# Fitting a nanobody to a DUF503 protein

The target is a DUF503 domain-containing protein from the bacterial family Anaerolineaceae. The sequence used here may represent just one domain of it.

Target sequence: MVIGILTLHIEIPGCRSLKEKRSQIKPVLTRLHREFNLSTAELDLQDHRSQAVIGAALLTSDRNVAQASLMNVLTYFENHWPDLPVLQHQIELI

The site lies mostly on beta strands, where hydrophobic side chains sit among polar and charged ones. The binder is a nanobody, a single antibody domain with three binding loops, CDR1 to CDR3, on a supporting framework.

Starting nanobody: EVQLVESGGGVVQPGGSLRLSCAASGSNYKFLIAAWYRQAPGKQRELVALIVDDEVIHSADSVKGRFTISRVNAKDTVYLQMNSLRPEDTALYYCYMARVSIRGKSEYWGQGTLVTVSS

The predicted pose of the binder on its target:
Amino acid sequence: MVIGILTLHIEIPGCRSLKEKRSQIKPVLTRLHREFNLSTAELDLQDHRSQAVIGAALLTSDRNVAQASLMNVLTYFENHWPDLPVLQHQIELI
Amino acid sequence: EVQLVESGGGVVQPGGSLRLSCAASGSNYKFLIAAWYRQAPGKQRELVALIVDDEVIHSADSVKGRFTISRVNAKDTVYLQMNSLRPEDTALYYCYMARVSIRGKSEYWGQGTLVTVSS
């Protein structure tokens, strides 16, 4: 069994408060969780008003499947939230 | 330095219960990933249960309905409640925790706690 984790460092342009940021991020986490049946969470920068680090985690038997599935999540995010630029991404396999 | 300390293992009769706990010391942050693994003599280490953030995302088929992973939000402590224990559950049980960031991952393993189920 392999745990795959996609980490997205994103910008939320024009966001001025942590409450506003969370209201923007929560629908993203919910949509990714539902669409791909994987766990999602905010991983870092919880105190940053206009940036976030979010994660998506899945469990599979194949490292190549994990990698490919997480790349699909990244592509989906970029297509559905072009107004939230991806500054960096990382895929970790455990 | 982060260290994971397991406790709660021991000898129990079939049908009995044990609660394993794992505490992280030397850390002021919550780990995204926590899991329990086990290794029986002559076998490979297997994933028993996995929790990501506060969501249980996996339990091994052999323990489904009998074992429950949980965590305490205010503490870096993870539990494995083991009910209806069977002789085949005899193994060394390992706590695993990981934090993941944009720059990589940090992983930690406990030394293991022995669970013996015998009549």
């Amino acid at each position: 069994m392999v745990i795959g984790i996609l980490t997205l460092h994103i910008e939320i342009p024009g966001c001025r408060s942590l409450k506003e940021k969370r209201s923007q991020i929560k629908p993203v986490l919910t949509r990714l969780h539902r669409e791909f049946n994987l766990s999602t969470a905010e991983l870092d920068l919880q105190d940053h008003r206009s940036q976030a680090v979010i994660g998506a985690a899945l469990l599979t038997s194949d490292r190549n499947v994990a990698q490919a599935s997480l790349m699909n999540v990244l592509t989906y995010f970029e297509n559905h939230w072009p107004d939230l630029p991806v500054l960096q991404h990382q895929i970790e396999l455990i | 330095e982060v260290q994971l300390v397991e406790s709660g293992g021991g000898v129990v009769q079939p049908g009995g219960s044990l609660r394993l706990s794992c505490a992280a010391s030397g850390s002021n942050y919550k780990f995204l990933i926590a899991a329990w693994y086990r290794q029986a003599p002559g076998k490979q280490r297997e994933l028993v249960a996995l929790i990501v953030d506060d969501e249980v995302i996996h339990s091994a088929d052999s323990v489904k309905g009998r074992f429950t992973i949980s965590r305490v939000n205010a503490k870096d402590t993870v539990y494995l409640q083991m009910n209806s224990l069977r002789p085949e559950d005899t193994a060394l049980y390992y706590c695993y925790m990981a934090r993941v960031s944009i720059r990589g991952k940090s992983e930690y393993w406990g030394q293991g706690t022995l669970v013996t189920v015998s009549s």

Residues are numbered sequentially along each chain. Every structure and every shift in binding described here comes from computation, with no measurement to confirm it. Each candidate is built on the best design so far, called the template, and replaces it only if predicted to bind more tightly.

## 1. L32D

Leu32, in the binder's CDR1, rests against the target's Leu43. With aspartate in its place, the candidate is predicted to bind more weakly. Asp32 still reaches Leu43, but binder Ile33 loses target Ile3, and binder Leu50 loses target Leu59. A charged carboxylate is probably a poor neighbor for leucine.

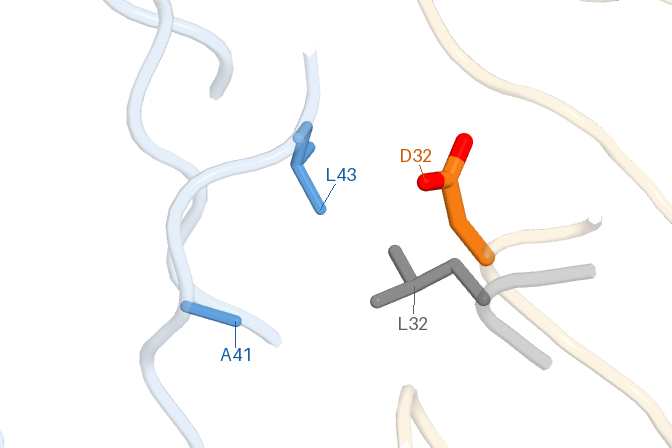
L32D beside target Ala41 and Leu43, with the old side chain in gray, the new one in orange and target residues in blue. Only one of the repeated predictions is pictured each time, with dashes for its possible hydrogen bonds; the text goes by what most predictions agree on, which may be fewer bonds.

## 2. Y96V

At the base of CDR3, valine replaces Tyr96, which lies against the target's Ile94. The predicted effect is strongly negative. No reliable binding arrangement emerges, so any explanation is tentative, but valine may be too short to fill the space the ring occupied.

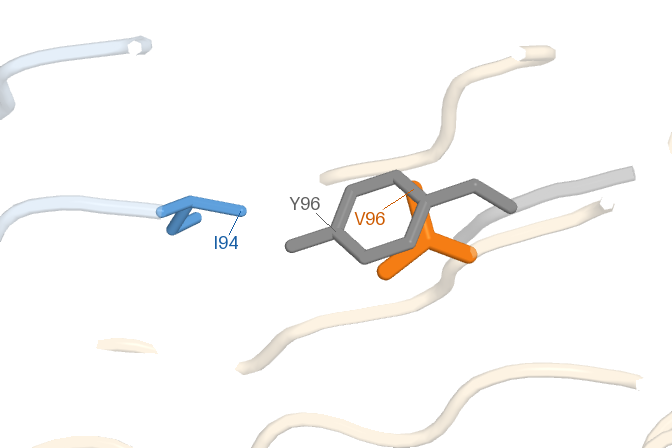
Y96V shown with target Ile94.

## 3. I102S

Ile102 in CDR3 nestles among the target's Thr7, His9, Gln88 and His89. The serine version is expected to be a weaker binder. Of those partners, Ser102 keeps only His9, with which it forms a hydrogen bond. Neither this nor a new salt bridge from binder Arg99 to target Asp44 appears to repay the lost packing. Even polar residues offer surface for a hydrophobic side chain to cover.

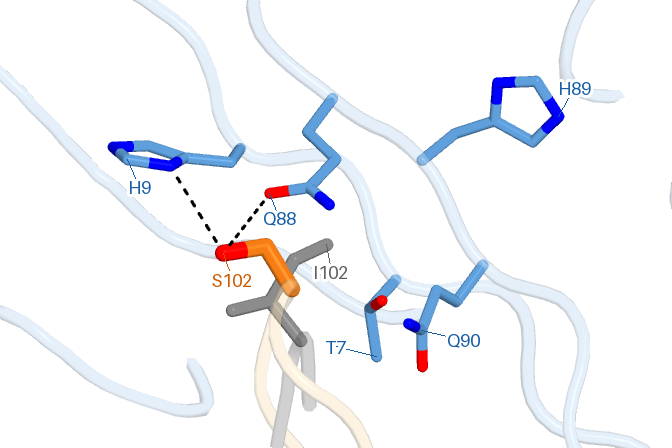
I102S among target Thr7, His9, Gln88, His89 and Gln90.

## 4. H58E

This substitution puts glutamate in place of CDR2's His58, which contacts target Leu59. Binding is predicted to be weaker. Glu58 retains the contact and binder Arg99 pairs with target Asp44, while binder Ile33 separates from target Ile3. The likely cost is trading a ring for a charge beside a hydrophobic residue.

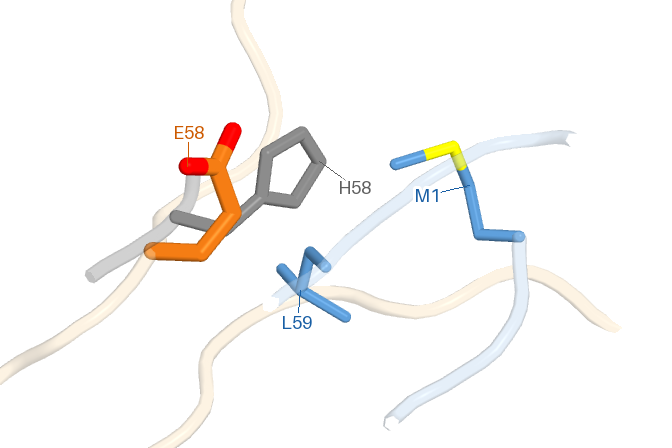
H58E near target Met1 and Leu59.

## 5. G104S

Gly104 in CDR3 only grazes the target's Glu92. Changing it to serine has a negative predicted effect, and the complex cannot be modelled with confidence. Glycine permits backbone shapes that other residues resist, so the loop may depend on that freedom.

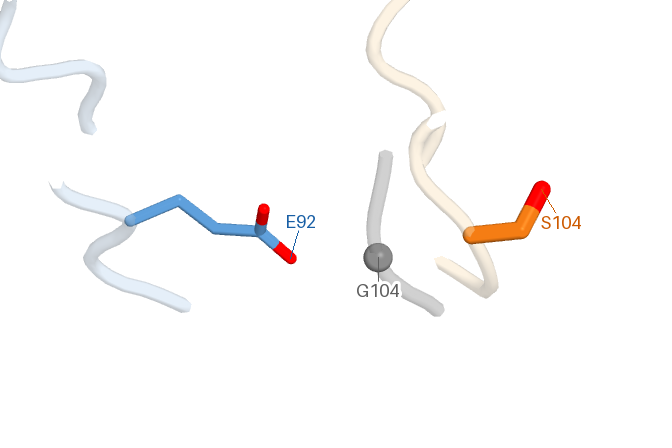
G104S next to target Glu92.

## 6. H58R and K105R

Two binder residues become arginine. His58 touches target Leu59, while Lys105 in CDR3 lies along target Glu92 and Ile94 and hydrogen-bonds to the backbone of Leu93 between them. This candidate is predicted to bind much more weakly. There is no dependable model of its contacts, and either substitution, or both, could be responsible.

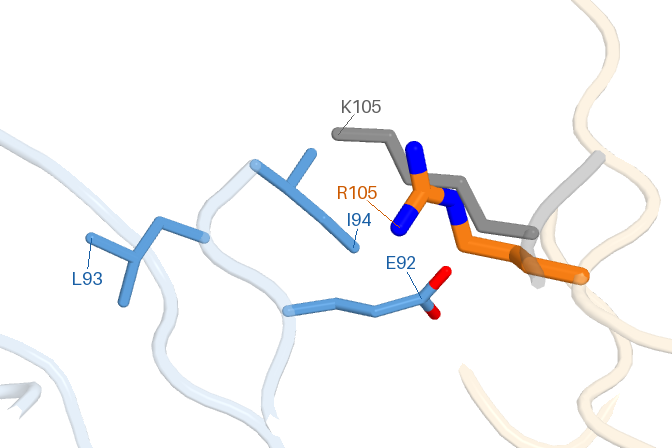
K105R alongside target Glu92, Leu93 and Ile94.

## 7. A98D

Aspartate takes the place of CDR3's Ala98, which makes only glancing contact with target Ile94. The result is expected to be a far weaker binder. Its placement on the target is uncertain, but a larger, charged group may be hard to accommodate so close to hydrophobic surface.

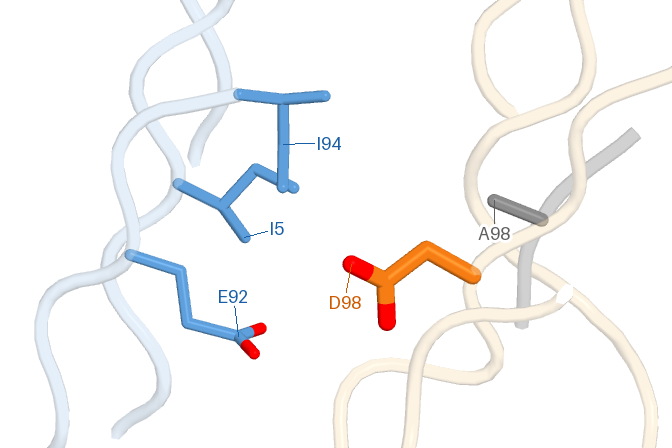
A98D with target Ile5, Glu92 and Ile94.

## 8. S101N

Ser101 in CDR3, which just brushes target Thr7, becomes asparagine. The predicted effect is neutral, so the starting design remains the template. Asn101 skims target Thr7 and Gln90, suggesting that one peripheral polar side chain has simply stood in for another.

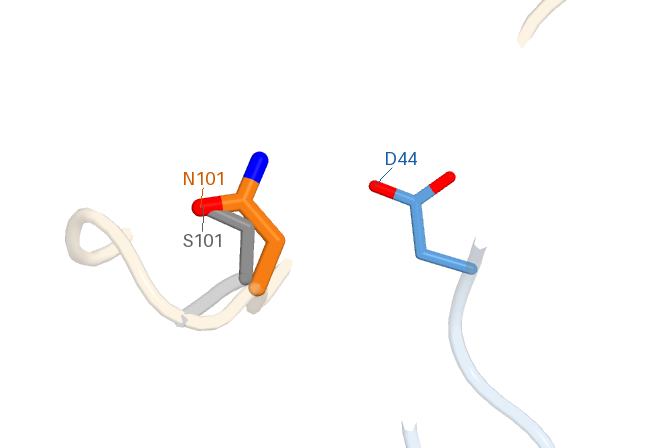
S101N shown with target Asp44.

## 9. Y96F

Phenylalanine removes the hydroxyl from binder Tyr96, the ring against target Ile94. The candidate is predicted to bind more tightly and becomes the template.

Phe96 keeps the Ile94 contact, and binder Glu107 now joins it there. Read alongside Y96V, this suggests that the ring is the useful part. A hydroxyl can be costly if it gives up water without finding a good partner.

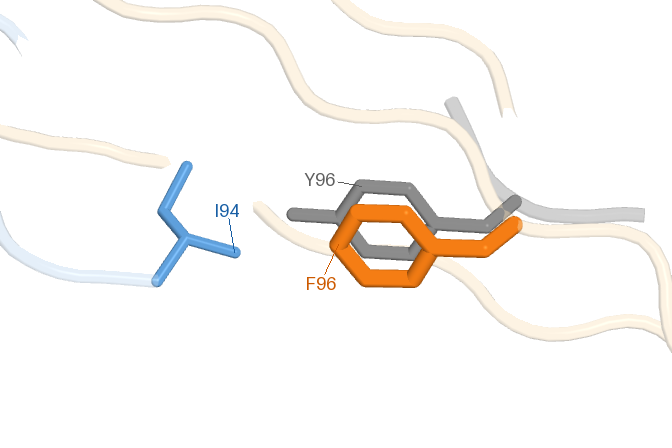
Y96F beside target Ile94.

## 10. K105A

Alanine shortens binder Lys105, which contacts the target's Glu92, Ile94 and Leu93 backbone. Predicted binding is essentially unchanged, and the template keeps its lysine.

Ala105 still touches Ile94 and makes a backbone hydrogen bond to Glu92. Binder Val100 gains target Leu43, while binder Phe96 loses Ile94. These shifts may cancel out, and the lysine's charge seems dispensable.

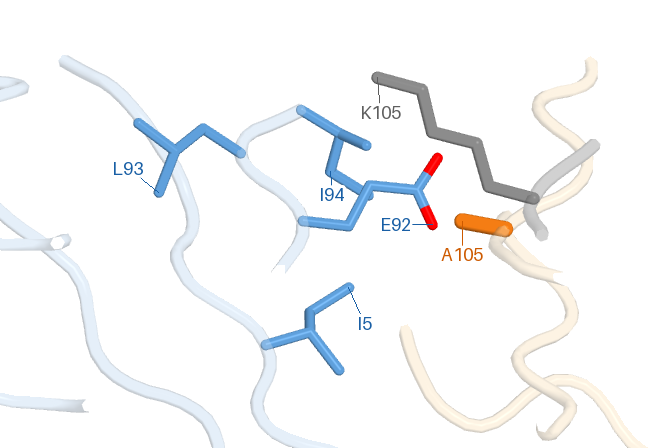
K105A with target Ile5, Glu92, Leu93 and Ile94.

## 11. D53F

In CDR2, Asp53 sits against the target's Ala41. Substituting phenylalanine has a positive predicted effect, and D53F joins Y96F in the template.

The ring spreads across target Ser39, Thr40, Ala41, Leu43, Gly55, Ala56 and Ala57. Most of these are small, so they probably form a shallow floor that suits a flat hydrophobic group. That gain apparently outweighs the contacts that binder Leu32, Ile33 and Val52 lose with target Leu43, Ile3 and Ser39, respectively.

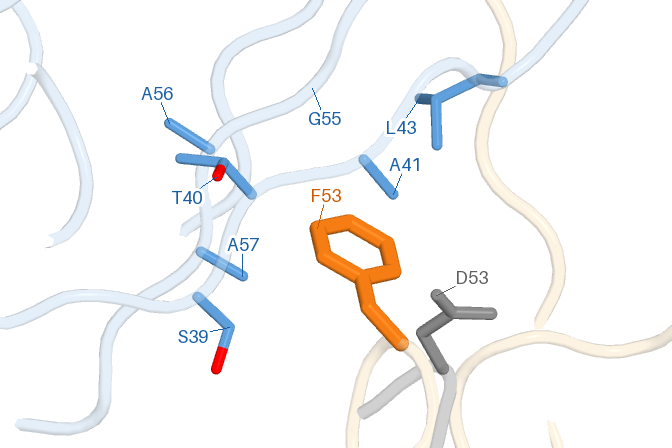
D53F with target Ser39, Thr40, Ala41, Leu43, Gly55, Ala56 and Ala57.

## 12. V100P

Val100 in CDR3, which now leans on target Ile5 and Glu92, is exchanged for proline. A weaker binder is expected. Pro100 makes only faint contact with target Thr7, Leu43 and Glu92. Hydrogen bonds present in the template also disappear, from binder Glu55 to target His33 and from binder Lys105 to the target's Leu93 backbone. Proline's rigid ring may reshape the loop.

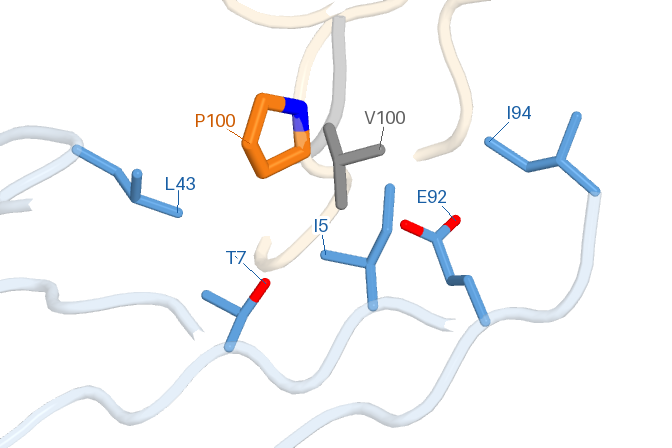
V100P amid target Ile5, Thr7, Leu43, Glu92 and Ile94.

## 13. V100Q and E107R

Glutamine replaces binder Val100, the partner of target Ile5 and Glu92, and arginine replaces CDR3's Glu107, here only lightly touching target Ile94. Together they have a strongly negative predicted effect.

Gln100 moves to the target's Leu43, Asp44 and Val53, hydrogen-bonding to Asp44. Arg107 meets Ile94 and forms a salt bridge with Glu92. Meanwhile, binder Glu55, Ile102 and Lys105 lose target His33, His89 and Glu92, respectively. The new polar links may come at the expense of overall fit, though neither substitution can be singled out.

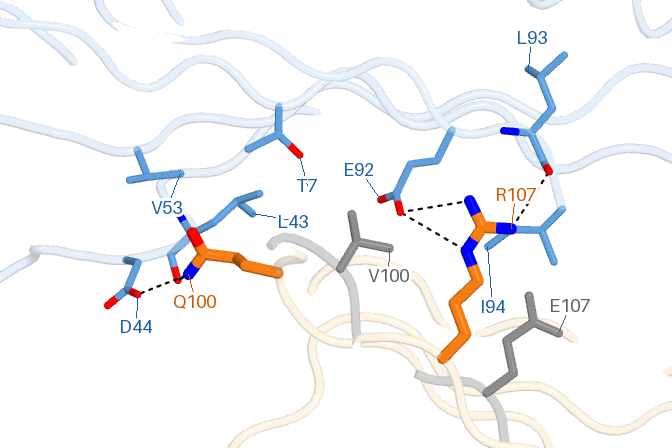
V100Q and E107R with target residues including Leu43, Asp44, Val53, Glu92 and Ile94.

## 14. V100N and S101D

Binder Val100, against target Ile5 and Glu92, becomes asparagine, and binder Ser101, at the fringe of target Thr7 and Gln90, becomes aspartate. The candidate is predicted to bind far more weakly.

Asn100 touches target Glu92 and Ile94 but leaves Ile5, and Asp101 stays peripheral. The hydrogen bonds to target His33 and Leu93 are lost. Giving up hydrophobic contact with Ile5 may contribute, as may the added charge.

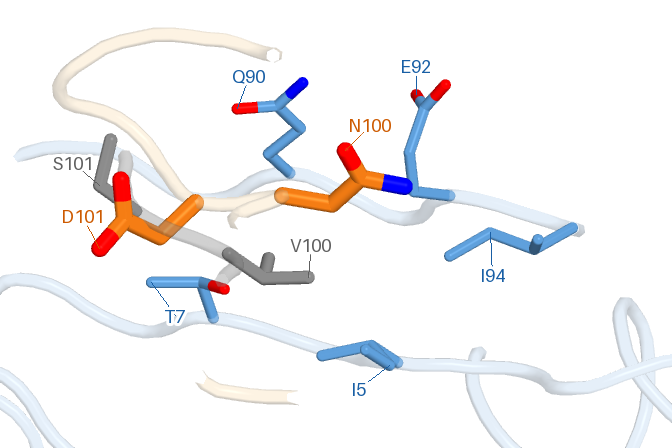
V100N and S101D near target Ile5, Thr7, Gln90, Glu92 and Ile94.

## 15. S101A

Alanine strips the hydroxyl from binder Ser101, which scarcely reaches target Thr7 and Gln90. The predicted effect is large and negative.

Ala101 remains marginal, near target Gln90 and Glu92, yet binder Glu55, Val100 and Ile102 lose target His33, Glu92 and Thr7, respectively. Its own contacts do not explain the drop. Since asparagine is tolerated on an earlier template, a neutral polar group here may help hold the loop's shape.

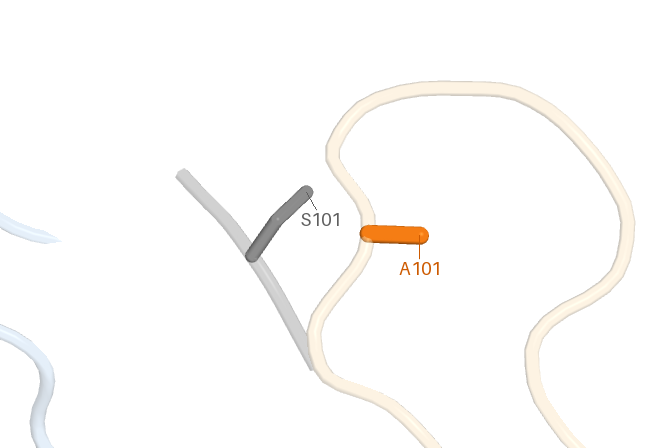
S101A, with the old binder laid onto the new pose and no target residue close enough to draw.

## 16. L50F

Leu50 in CDR2 spans the target's Ile3 and Leu59. With phenylalanine there, the nanobody is expected to be a weaker binder. Phe50 holds on to Ile3 alone, and the binder's framework residue Leu47 also loses Leu59. The ring is hydrophobic enough but probably too bulky for this spot.

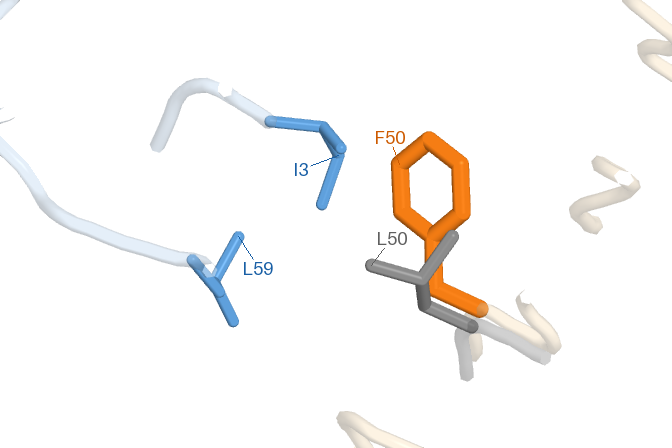
L50F beside target Ile3 and Leu59.

## 17. H58Y and R99H

Tyrosine replaces binder His58, next to target Leu59, and histidine replaces CDR3's Arg99, which has no consistent target partner. This candidate is expected to be a stronger binder, and both substitutions enter the template.

Tyr58 keeps Leu59 and extends to target Met1, while His99 likewise finds no lasting contact. A larger ring covering more hydrophobic surface is a plausible explanation, but neither substitution is tested alone, and His99 could act indirectly.

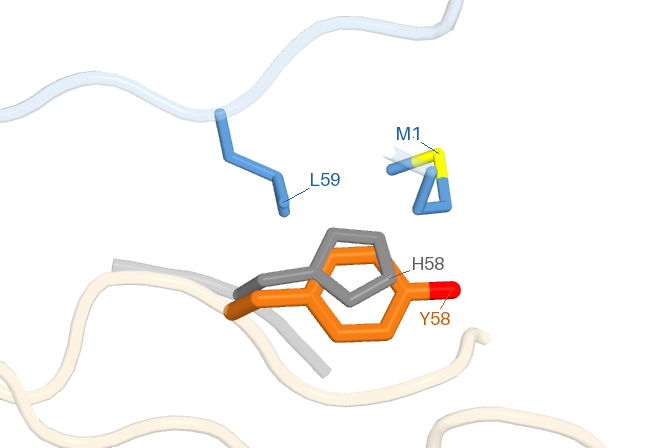
H58Y with target Met1 and Leu59.

## 18. I102V and E107H

Binder Ile102, among target Thr7, His9, Gln88 and His89, is trimmed to valine, and binder Glu107, against target Ile94, becomes histidine. The nanobody is predicted to bind much more weakly.

Val102 keeps Thr7 and Gln88, adding a backbone hydrogen bond to the latter, but loses both histidines. His107 has no stable hold on the target. Binder Lys105 gains a salt bridge with target Glu92, while the hydrogen bonds to target His33 and Leu93 vanish. Reduced packing at either substituted position could account for the result.

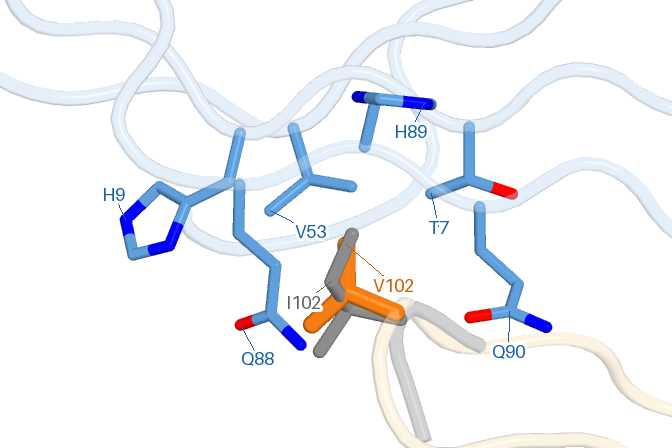
I102V among target Thr7, His9, Val53, Gln88, His89 and Gln90.

## What this target wants from a binder

The best design is candidate 17, carrying D53F, H58Y, Y96F and R99H. It is predicted to bind much more tightly than the starting nanobody, and its interface is modelled with confidence.

Final nanobody: EVQLVESGGGVVQPGGSLRLSCAASGSNYKFLIAAWYRQAPGKQRELVALIVFDEVIYSADSVKGRFTISRVNAKDTVYLQMNSLRPEDTALYYCFMAHVSIRGKSEYWGQGTLVTVSS

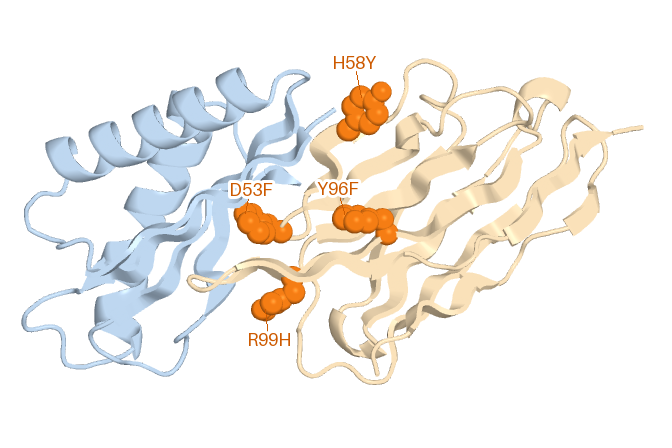
The whole final complex, with the target in pale blue, the binder in pale orange and side chains that differ from the start as orange spheres.

The predictions favor hydrophobic side chains sized to each patch of the target. Aromatic rings suit binder position 53, over the small residues around target Ala41 and Ala57, and position 96, against target Ile94. Binder Tyr58 probably does similar work at target Met1 and Leu59, though its evidence is shared with R99H.

Elsewhere they favor branched aliphatic residues on the binder: Leu50 against target Ile3 and Leu59, Val100 against target Ile5, and Ile102 against target Thr7, His9, Gln88 and His89. Binder Ile33, Leu47 and Glu107 add further packing. Hydrogen bonds run from binder Glu55 to target His33 and Ser39, and from binder Lys105 to the target's Leu93 backbone, although alanine is tolerated at 105.

The predictions argue against negative charge at binder positions 32, 58 and 98, smaller side chains at 96 and 102, extra bulk at 50 and proline at 100. They also favor keeping Gly104 and a neutral polar residue at 101 in CDR3, however little these touch the target. In these models, a new hydrogen bond or salt bridge is a poor trade for close packing.